Designing a minibinder against a CarD-like/TRCF domain

How does a small protein hold on to the edge of a beta strand? Backbone hydrogen bonds must compete with water, while side chains must fit a surface that mixes aromatic rings with charged groups. That is the problem posed by this site on the CarD-like/TRCF RNAP-interacting domain-containing protein from a Chloroflexota bacterium. None of these binders has been made or tested, so all structures and binding effects are predictions.

Target sequence: MQFKIGEQVVHPVFGVGTVKTYTEQQFAGDQARYYYEVATSGPTVWVPINAQGSTVLRRISSKATLDECRSVLTSKPLTLDKNRQMRQLELATRLKDGSLTARCEIVRDLTAESRRKPLGANDGLLLKKVTKVLSEEWAAAEGVTTTRAVHEIEDLLQAGRRDVEKNGARTAGWSA

Starting binder, 63 residues: SIFDIVEIALENGFKVKVIFGPDGETVVKVRVPGMVIIFEQDEDDDEIKFRIVWVDDDDDDDQ

Backbone model:
């Protein structure tokens, strides 16, 4: 058993959750195997372990990882693909590893895009979803409320915006 | 995606359970008044199938 009952863990799609049970289950005649039941702020999820005893769940990120995320959130946003379908595929690919850093990159890049023009429905929903799971893990790792975590993330994004605008003005000379 | 169903159900205040199968299948159970809607999607299959299980409005959040 990799995680204890009552422990906070992170699911790659649904974010922070609490381990409720660890029990052997059998689905539709498949071989019985152990599942973590994880209560998230959204759904309760049942997550199997593989034959090697591994699972997609991970531990809450360290404070050192959050320091890396602060650098990401203040750094220059990447330009998103103009083609909607290619952008959605790119963003989905970046999210597959479930890392906190990847979530910070998505929030940074979509927030910057939203300042240029309103996001399309899919991008807006993605930003909302990723911001929620990011803020939950941030709060758990820092030991603060999710409301405070949201404000800290917003402050970092605004600081990064100011740095990009300041450097762009210096390097460009005159804006067009 | 089947996870869009999860988001919509949660936005409407419904209880949602998600079961990840060992062969990559995903089962989403949404509890609404009078019934549980069960969505199933196999790995690498675009089709989402669903069925309805009629229930009393008593608390039954683990079946």
């Amino acid at each position: 058993m990799q995680f204890k009952i009552g422990e906070q863990v992170v699911h790659p799609v649904f974010g922070v959750g609490t381990v409720k049970t660890y029990t052997e289950q059998q689905f539709a005649g498949d071989q019985a195997r152990y599942y973590y039941e994880v209560a998230t702020s959204g759904p309760t999820v049942w997550v199997p372990i593989n034959a090697q005893g591994s699972t997609v769940l991970r531990r809450i990120s360290s404070k050192a990882t959050l320091d890396e995320c602060r650098s990401v959130l203040t750094s220059k946003p990447l330009t998103l693909d103009k083609n909607r379908q290619m952008r959605q595929l790119e963003l989905a690919t970046r999210l597959k590893d479930g890392s906190l850093t990847a979530r910070c990159e998505i929030v940074r890049d979509l927030t910057a895009e939203s300042r240029r023009k309103p996001l399309g429905a899919n991008d807006g929903l993605l930003l909302k979803k990723v911001t929620k799971v990011l803020s939950e893990e941030w709060a758990a790792a820092e030991g603060v409320t999710t409301t405070r975590a949201v404000h800290e993330i917003e402050d970092l994004l605004q600081a990064g915006r100011r740095d990009v605008e300041k450097n762009g003005a210096r390097t460009a000379g005159w804006s067009a | 995606s089947i996870f869009d169903i999860v988001e919509i159900a949660l936005e409407n205040g419904f209880k949602v359970k998600v079961i990840f199968g060992p062969d990559g299948e995903t089962v989403v159970k949404v509890r609404v008044p009078g019934m549980v809607i069960i969505f199933e999607q196999d790995e690498d299959d675009d089709e989402i199938k669903f069925r309805i299980v009629w229930v009393d409005d008593d608390d039954d959040d683990d079946q």

The binder's first strand pairs with target Thr44 and Trp46, and its first helix lies over target Phe14 and Pro43. Each mutant is compared with the baseline, the best design so far.

Problem: Binder Val6, in the first helix, packs against target Phe14 and Pro43, while loop residue Asp62 has no steady contact. What do V6D and D62L do?

Solution: Predicted binding is far weaker, and no reliable pose emerges. The likelier cause is Asp6, since a carboxylate pays dearly for leaving water to sit against nonpolar rings.

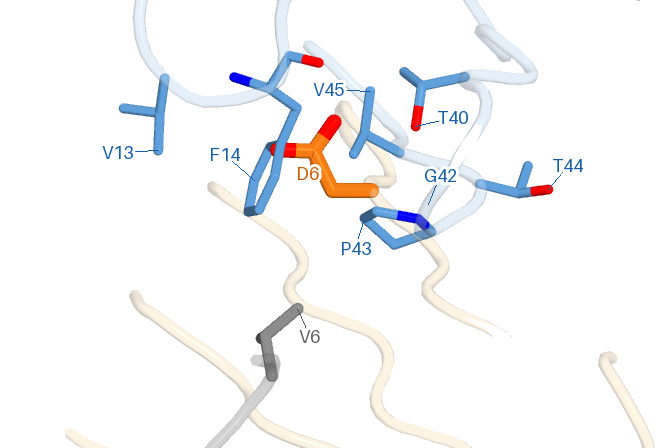
V6D overlaid on the earlier pose near target Phe14 and Pro43, with the old side chain gray, the new one orange and target residues blue. Here and below, any dashes link polar atoms that lie close in one sampled model; the text counts only contacts that most of the models share.

Problem: Binder Leu10, in the helix, rests on target Gly42. Phe20, in the first strand, touches target His11, Phe14 and Val45 and makes a backbone hydrogen bond to Trp46. What follows from L10Y with F20I?

Solution: The pair makes predicted binding much weaker, leaving placement uncertain. Isoleucine may not fill the ring's space, or tyrosine may crowd Gly42.

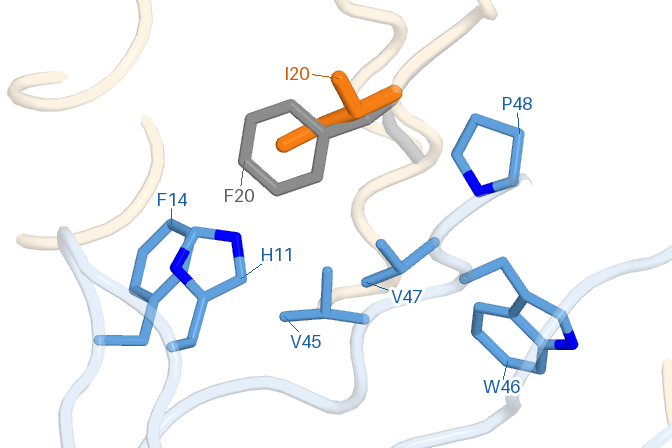
F20I beside target His11, Phe14, Val45 and Trp46.

Problem: Binder Val18 packs on target Phe14, Pro43 and Val45, with backbone bonds to Thr44 and Trp46. Binder Arg51, in the fourth strand, has no lasting contact. How do V18L and R51K fare?

Solution: Predicted binding is far weaker, with no convincing pose. Both swaps look conservative, but valine's branching close to the backbone suits a strand, and leucine may upset this central pairing.

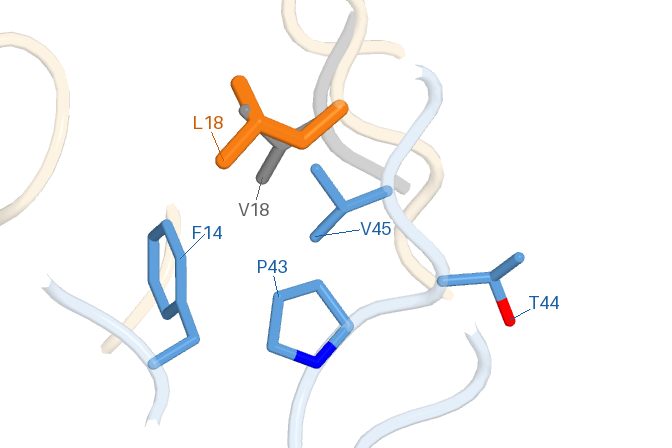
V18L among target Phe14, Pro43, Thr44 and Val45.

Problem: In the binder's helix, Phe3 packs on target Val13 and Phe14, and Glu7 grazes target Lys129. Binder loop residue Asp23 lies near target Asp30. What happens with F3Y, E7D and D23H?

Solution: Predicted binding is stronger, and this mutant becomes the baseline. Tyr3 keeps both contacts, Asp7 forms a salt bridge with Lys129, and His23 only brushes Asp30. Binder Pro22 and Glu25 now touch target Phe27, and Glu25 no longer sits close to Asp30. Better charge matching probably helps, though no single swap can be credited.

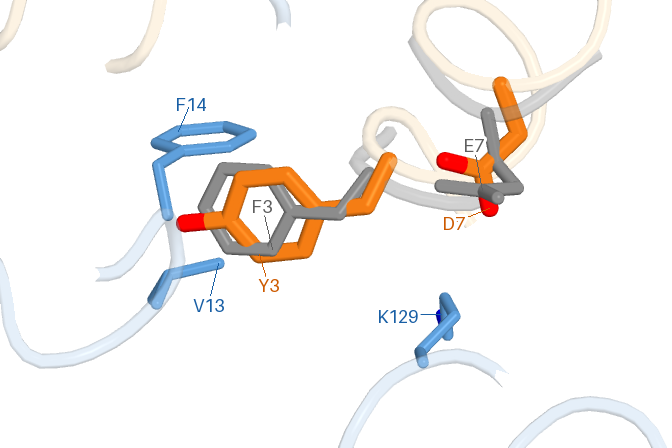
F3Y and E7D with target Val13, Phe14 and Lys129.

Problem: Binder Ile19 lies on target Phe27 and Trp46, Phe20 on His11, Phe14 and Val45, and loop residue Pro22 on Phe27, Asp30 and Arg33. What comes of I19D, F20N and P22E?

Solution: The result is far weaker predicted binding and no dependable pose. Polar groups replace three nonpolar side chains, probably removing much of the reward for shedding water.

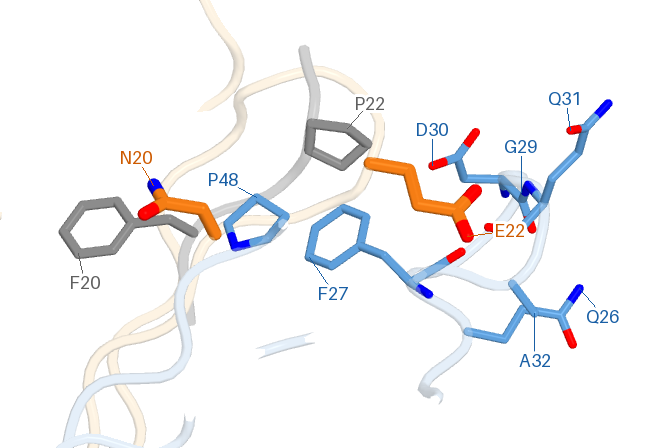
F20N and P22E overlaid on the earlier pose near target Phe27, Asp30 and Pro48.

Problem: Binder Tyr3 covers target Val13 and Phe14, and Lys17, in the first strand, lies along target Trp46. What is the effect of Y3A and K17E?

Solution: Predicted binding becomes weaker. Ala3 loses contact, and Glu17 hydrogen-bonds to Trp46 but approaches target Glu37. Lost packing and repulsion may outweigh that bond and another gained between binder His23 and target Asp30.

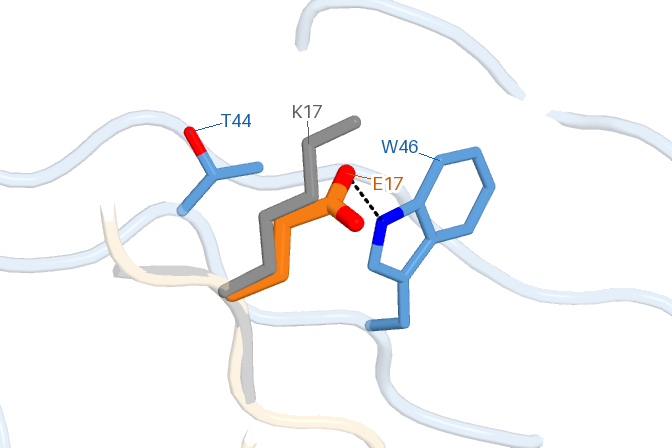
K17E beside target Thr44 and Trp46.

Problem: Binder Asp7 pairs with target Lys129, and Ile19 packs on target Phe27 and Trp46. Where do D7E and I19E lead?

Solution: They lead to much weaker predicted binding, without a settled pose. The starting binder docks with Glu7, so suspicion falls on Glu19, which, like Asp19 earlier, would put an acid against aromatic rings.

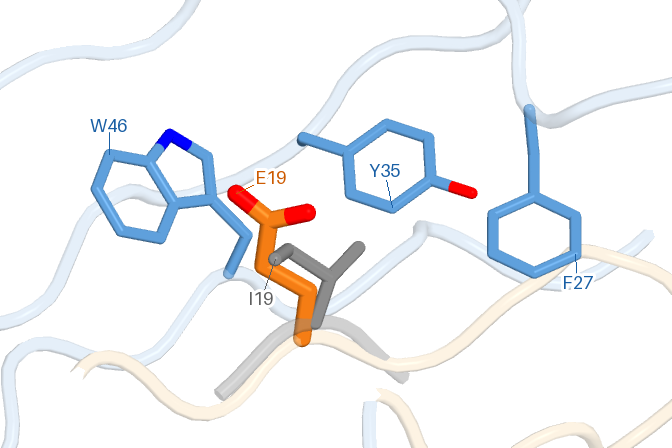
I19E overlaid on the earlier pose near target Phe27, Tyr35 and Trp46.

Problem: Binder Lys17 rests on target Trp46, and Val18 on target Phe14 and Pro43. How does the strand respond to K17Q and V18W?

Solution: Predicted binding is weaker. Gln17 only skims Thr44 and Trp46, while Trp18 keeps valine's contacts and backbone bonds. Binder Tyr3 loses Phe14 and Val6 loses Pro43, so the large ring may displace the helix. Since the smaller Leu18 appears in a mutant that fares worse, size alone is an unlikely explanation.

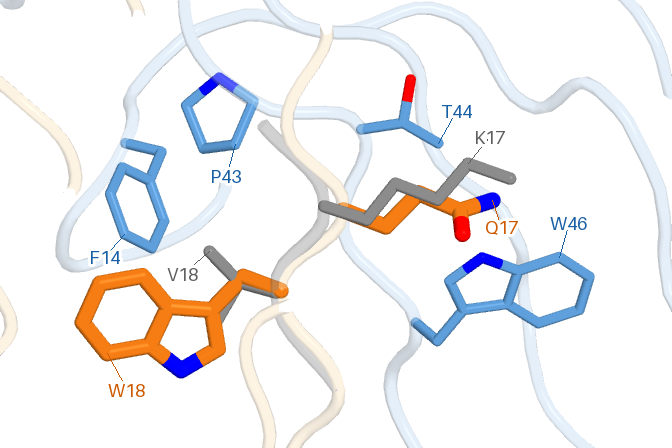
V18W and K17Q with target Phe14, Pro43, Thr44 and Trp46.

Problem: In the binder's second strand, Glu25 touches target Phe27 and Thr26 has no steady partner. What do E25I and T26I bring?

Solution: They bring stronger predicted binding, and both join the baseline. Ile25 makes no steady contact, but Ile26 packs on target Asp30. Binder Leu10 gains target Pro43 and Ile19 gains Tyr35, while Tyr3 loses its contacts and Val6 loses Pro43. Isoleucine may steady the strand, and removing an acid may suit the region around Asp30.

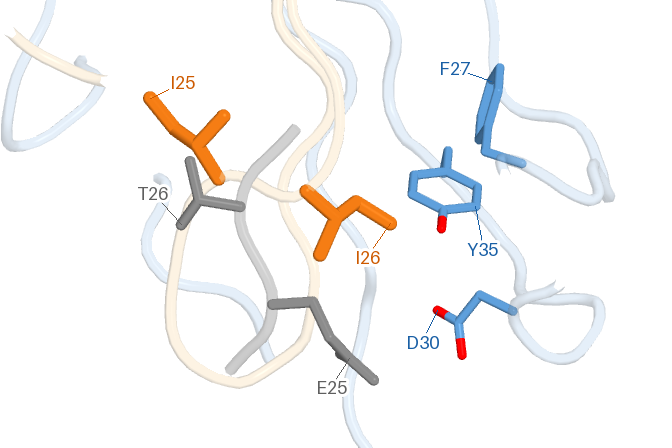
T26I and E25I near target Phe27, Asp30 and Tyr35.

Problem: Binder Asp7 bridges to target Lys129, and Ile19 now touches target Phe27, Tyr35 and Trp46. What changes with D7A and I19W?

Solution: Predicted binding is weaker. The salt bridge disappears, Trp19 keeps Phe27 and Trp46 but misses Tyr35, and the pose shifts. Either the lost charge pair or a poorly fitting ring could be responsible.

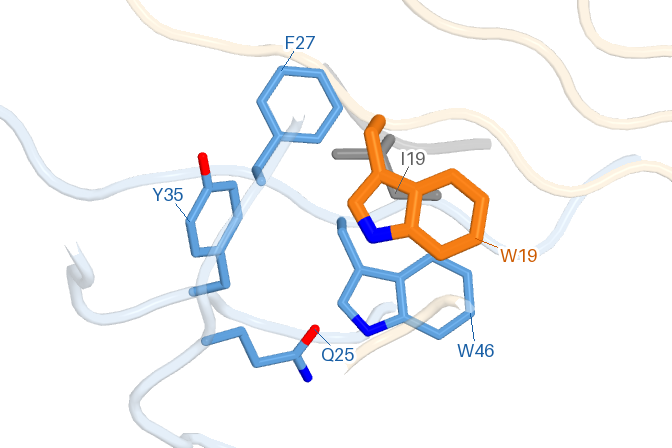
I19W among target Phe27, Tyr35 and Trp46.

Problem: Binder Ile25 and Val32, in the second strand, and Trp54, in the fourth, all lack steady target contacts. What about I25Q, V32M and W54P?

Solution: Predicted binding is about the same, so the baseline stays. Gln25 touches target Phe27, while Met32 and Pro54 stay clear. The helix trades some contacts and binder Ile19 loses target Tyr35, so gains and losses may cancel. Position 25 apparently does not require isoleucine.

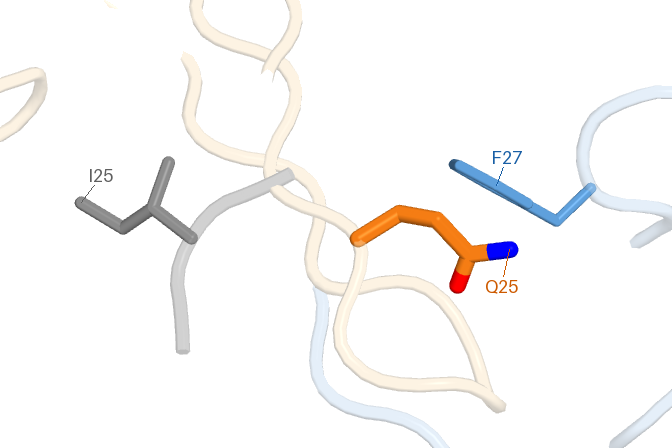
I25Q beside target Phe27, with the old binder overlaid on the new pose.

Problem: Binder Val16 packs on target Pro43 and bonds through its backbone to Thr44. Binder Pro22 touches target Arg33, and Ile26 touches Asp30. How do V16L, P22W and I26N compare?

Solution: This mutant has weaker predicted binding. Leu16 keeps valine's contacts, Trp22 adds target Pro48, Ile49 and Asn50, and Asn26 leaves Asp30 and barely reaches Arg33. The broader contact may not repay the loss of proline's rigidity or isoleucine's packing.

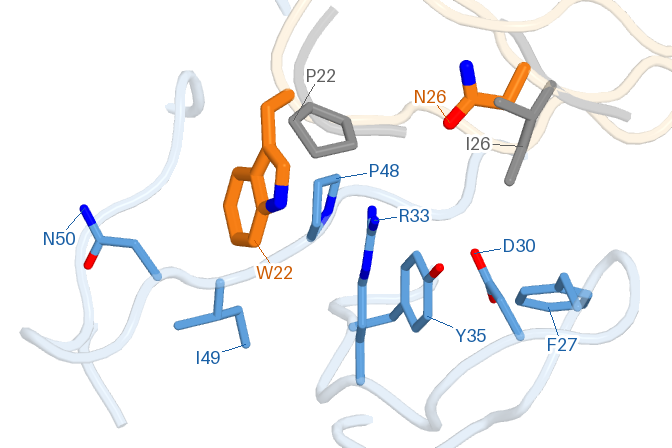
P22W and I26N with target Asp30, Arg33, Pro48, Ile49 and Asn50.

Problem: At opposite ends of the binder's first strand, Val16 meets target Pro43 and Thr44, and Gly21 grazes target Pro48. What results from V16L with G21H?

Solution: Predicted binding is far weaker. Leu16 still touches Pro43 but lacks the backbone bond to Thr44, and His21 packs on target Phe27. That bond survives V16L in the previous mutant, so a side chain at position 21 may be straining the pairing.

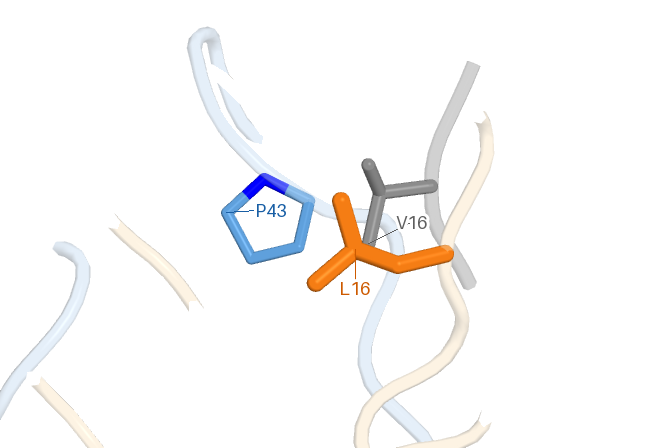
V16L beside target Pro43.

Problem: Binder Val6 touches target Phe14, Gly21 lies near Pro48, and Pro22 rests on Arg33. What do V6I, G21A and P22A do?

Solution: Predicted binding turns much weaker, and no trustworthy pose remains. Glycine allows backbone angles that other residues resist, and proline stiffens a loop, so the turn may depend on them. Crowding by Ile6 is also possible.

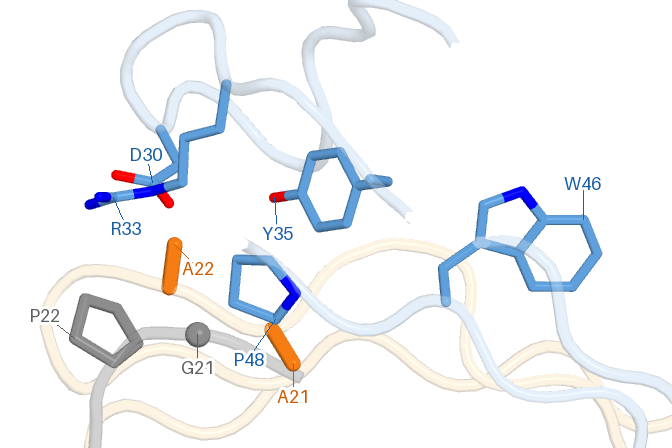
P22A and G21A overlaid on the earlier pose near target Arg33, Trp46 and Pro48.

Problem: Binder Asp42 and Asp60 sit in loops with no steady target contact. What follows from D42E and D60E?

Solution: Predicted binding is weaker. Neither glutamate gains a partner, and the modest reshuffling of helix contacts does not explain the result.

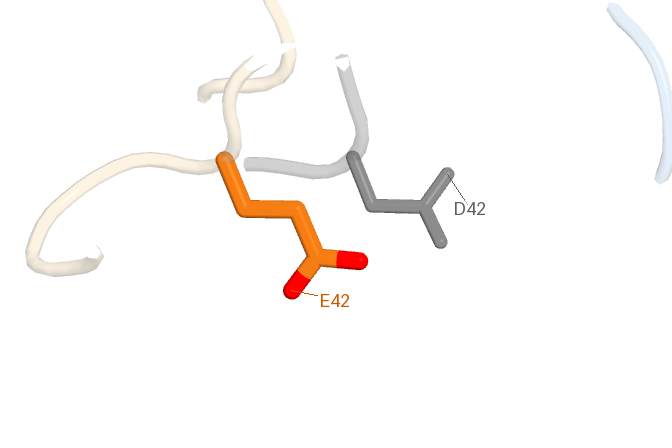
D42E, with no target residue close enough to draw.

Problem: Binder Glu40, in the third strand, touches target Ala28, while Lys49, in the fourth, has no steady contact. How do E40Y and K49R fare?

Solution: Predicted binding is essentially unchanged, and the baseline stands. Neither new residue holds a contact, which suggests that touching Ala28 contributes little.

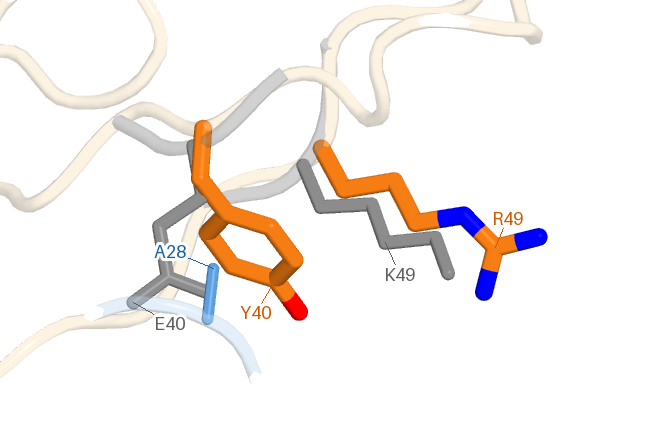
E40Y and K49R with target Ala28.

Problem: Binder Leu10 covers target Gly42 and Pro43, Phe20 meets His11, Phe14 and Val45, and Pro22 meets Arg33. What happens with L10F, F20I and P22R?

Solution: Far weaker predicted binding follows. Phe10 keeps only Gly42, and Arg22 has no steady contact. Ile20 retains Val45 and its backbone bond and gains target Pro48, but loses His11 and Phe14. Binder Val6 also loses Phe14. Uncovering that ring is a plausible cause, although both F20I mutants also place an aromatic residue at position 10.

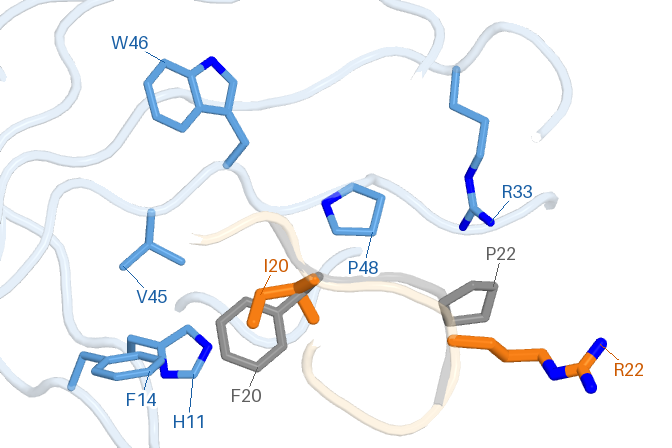
F20I and P22R with target His11, Phe14, Arg33, Val45 and Pro48.

The best design overall carries F3Y, E7D, D23H, E25I and T26I. Its predicted binding is far stronger than the starting binder's, and its interface is modelled with confidence.

Final binder: SIYDIVDIALENGFKVKVIFGPHGIIVVKVRVPGMVIIFEQDEDDDEIKFRIVWVDDDDDDDQ

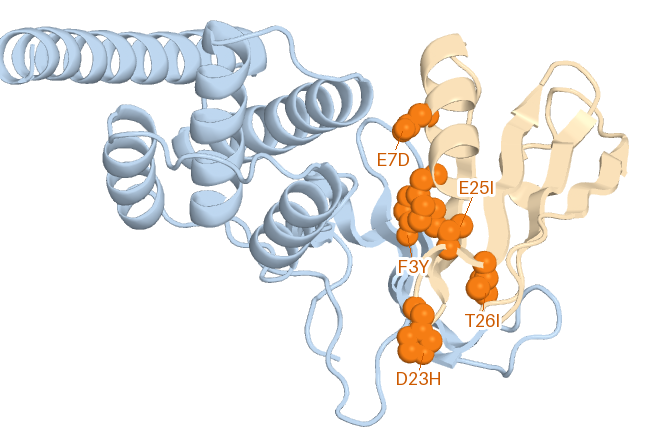
The final complex, with the target pale blue, the binder pale orange and side chains that differ from the start as orange spheres.

What does this target want? The predictions favor a strand that pairs with target Thr44 and Trp46 through binder positions 16, 18 and 20. They favor compact valines at 16 and 18 over target Pro43, and phenylalanine at 20 against His11, Phe14 and Val45. On the strand's other face, binder Lys17 lies along target Trp46, and Ile19 fits among Phe27, Tyr35 and Trp46.

Around that core, they favor aliphatic binder residues at 6 and 10, aspartate at 7 for target Lys129, a Gly21 and Pro22 turn, and uncharged residues at 23, 25 and 26 near target Asp30. They disfavor acids against the aromatic patches or near target Asp30 and Glu37, and extra bulk at binder positions 10, 18, 19, 21 and 22. Because every mutant combines swaps, each preference for a single position remains an inference.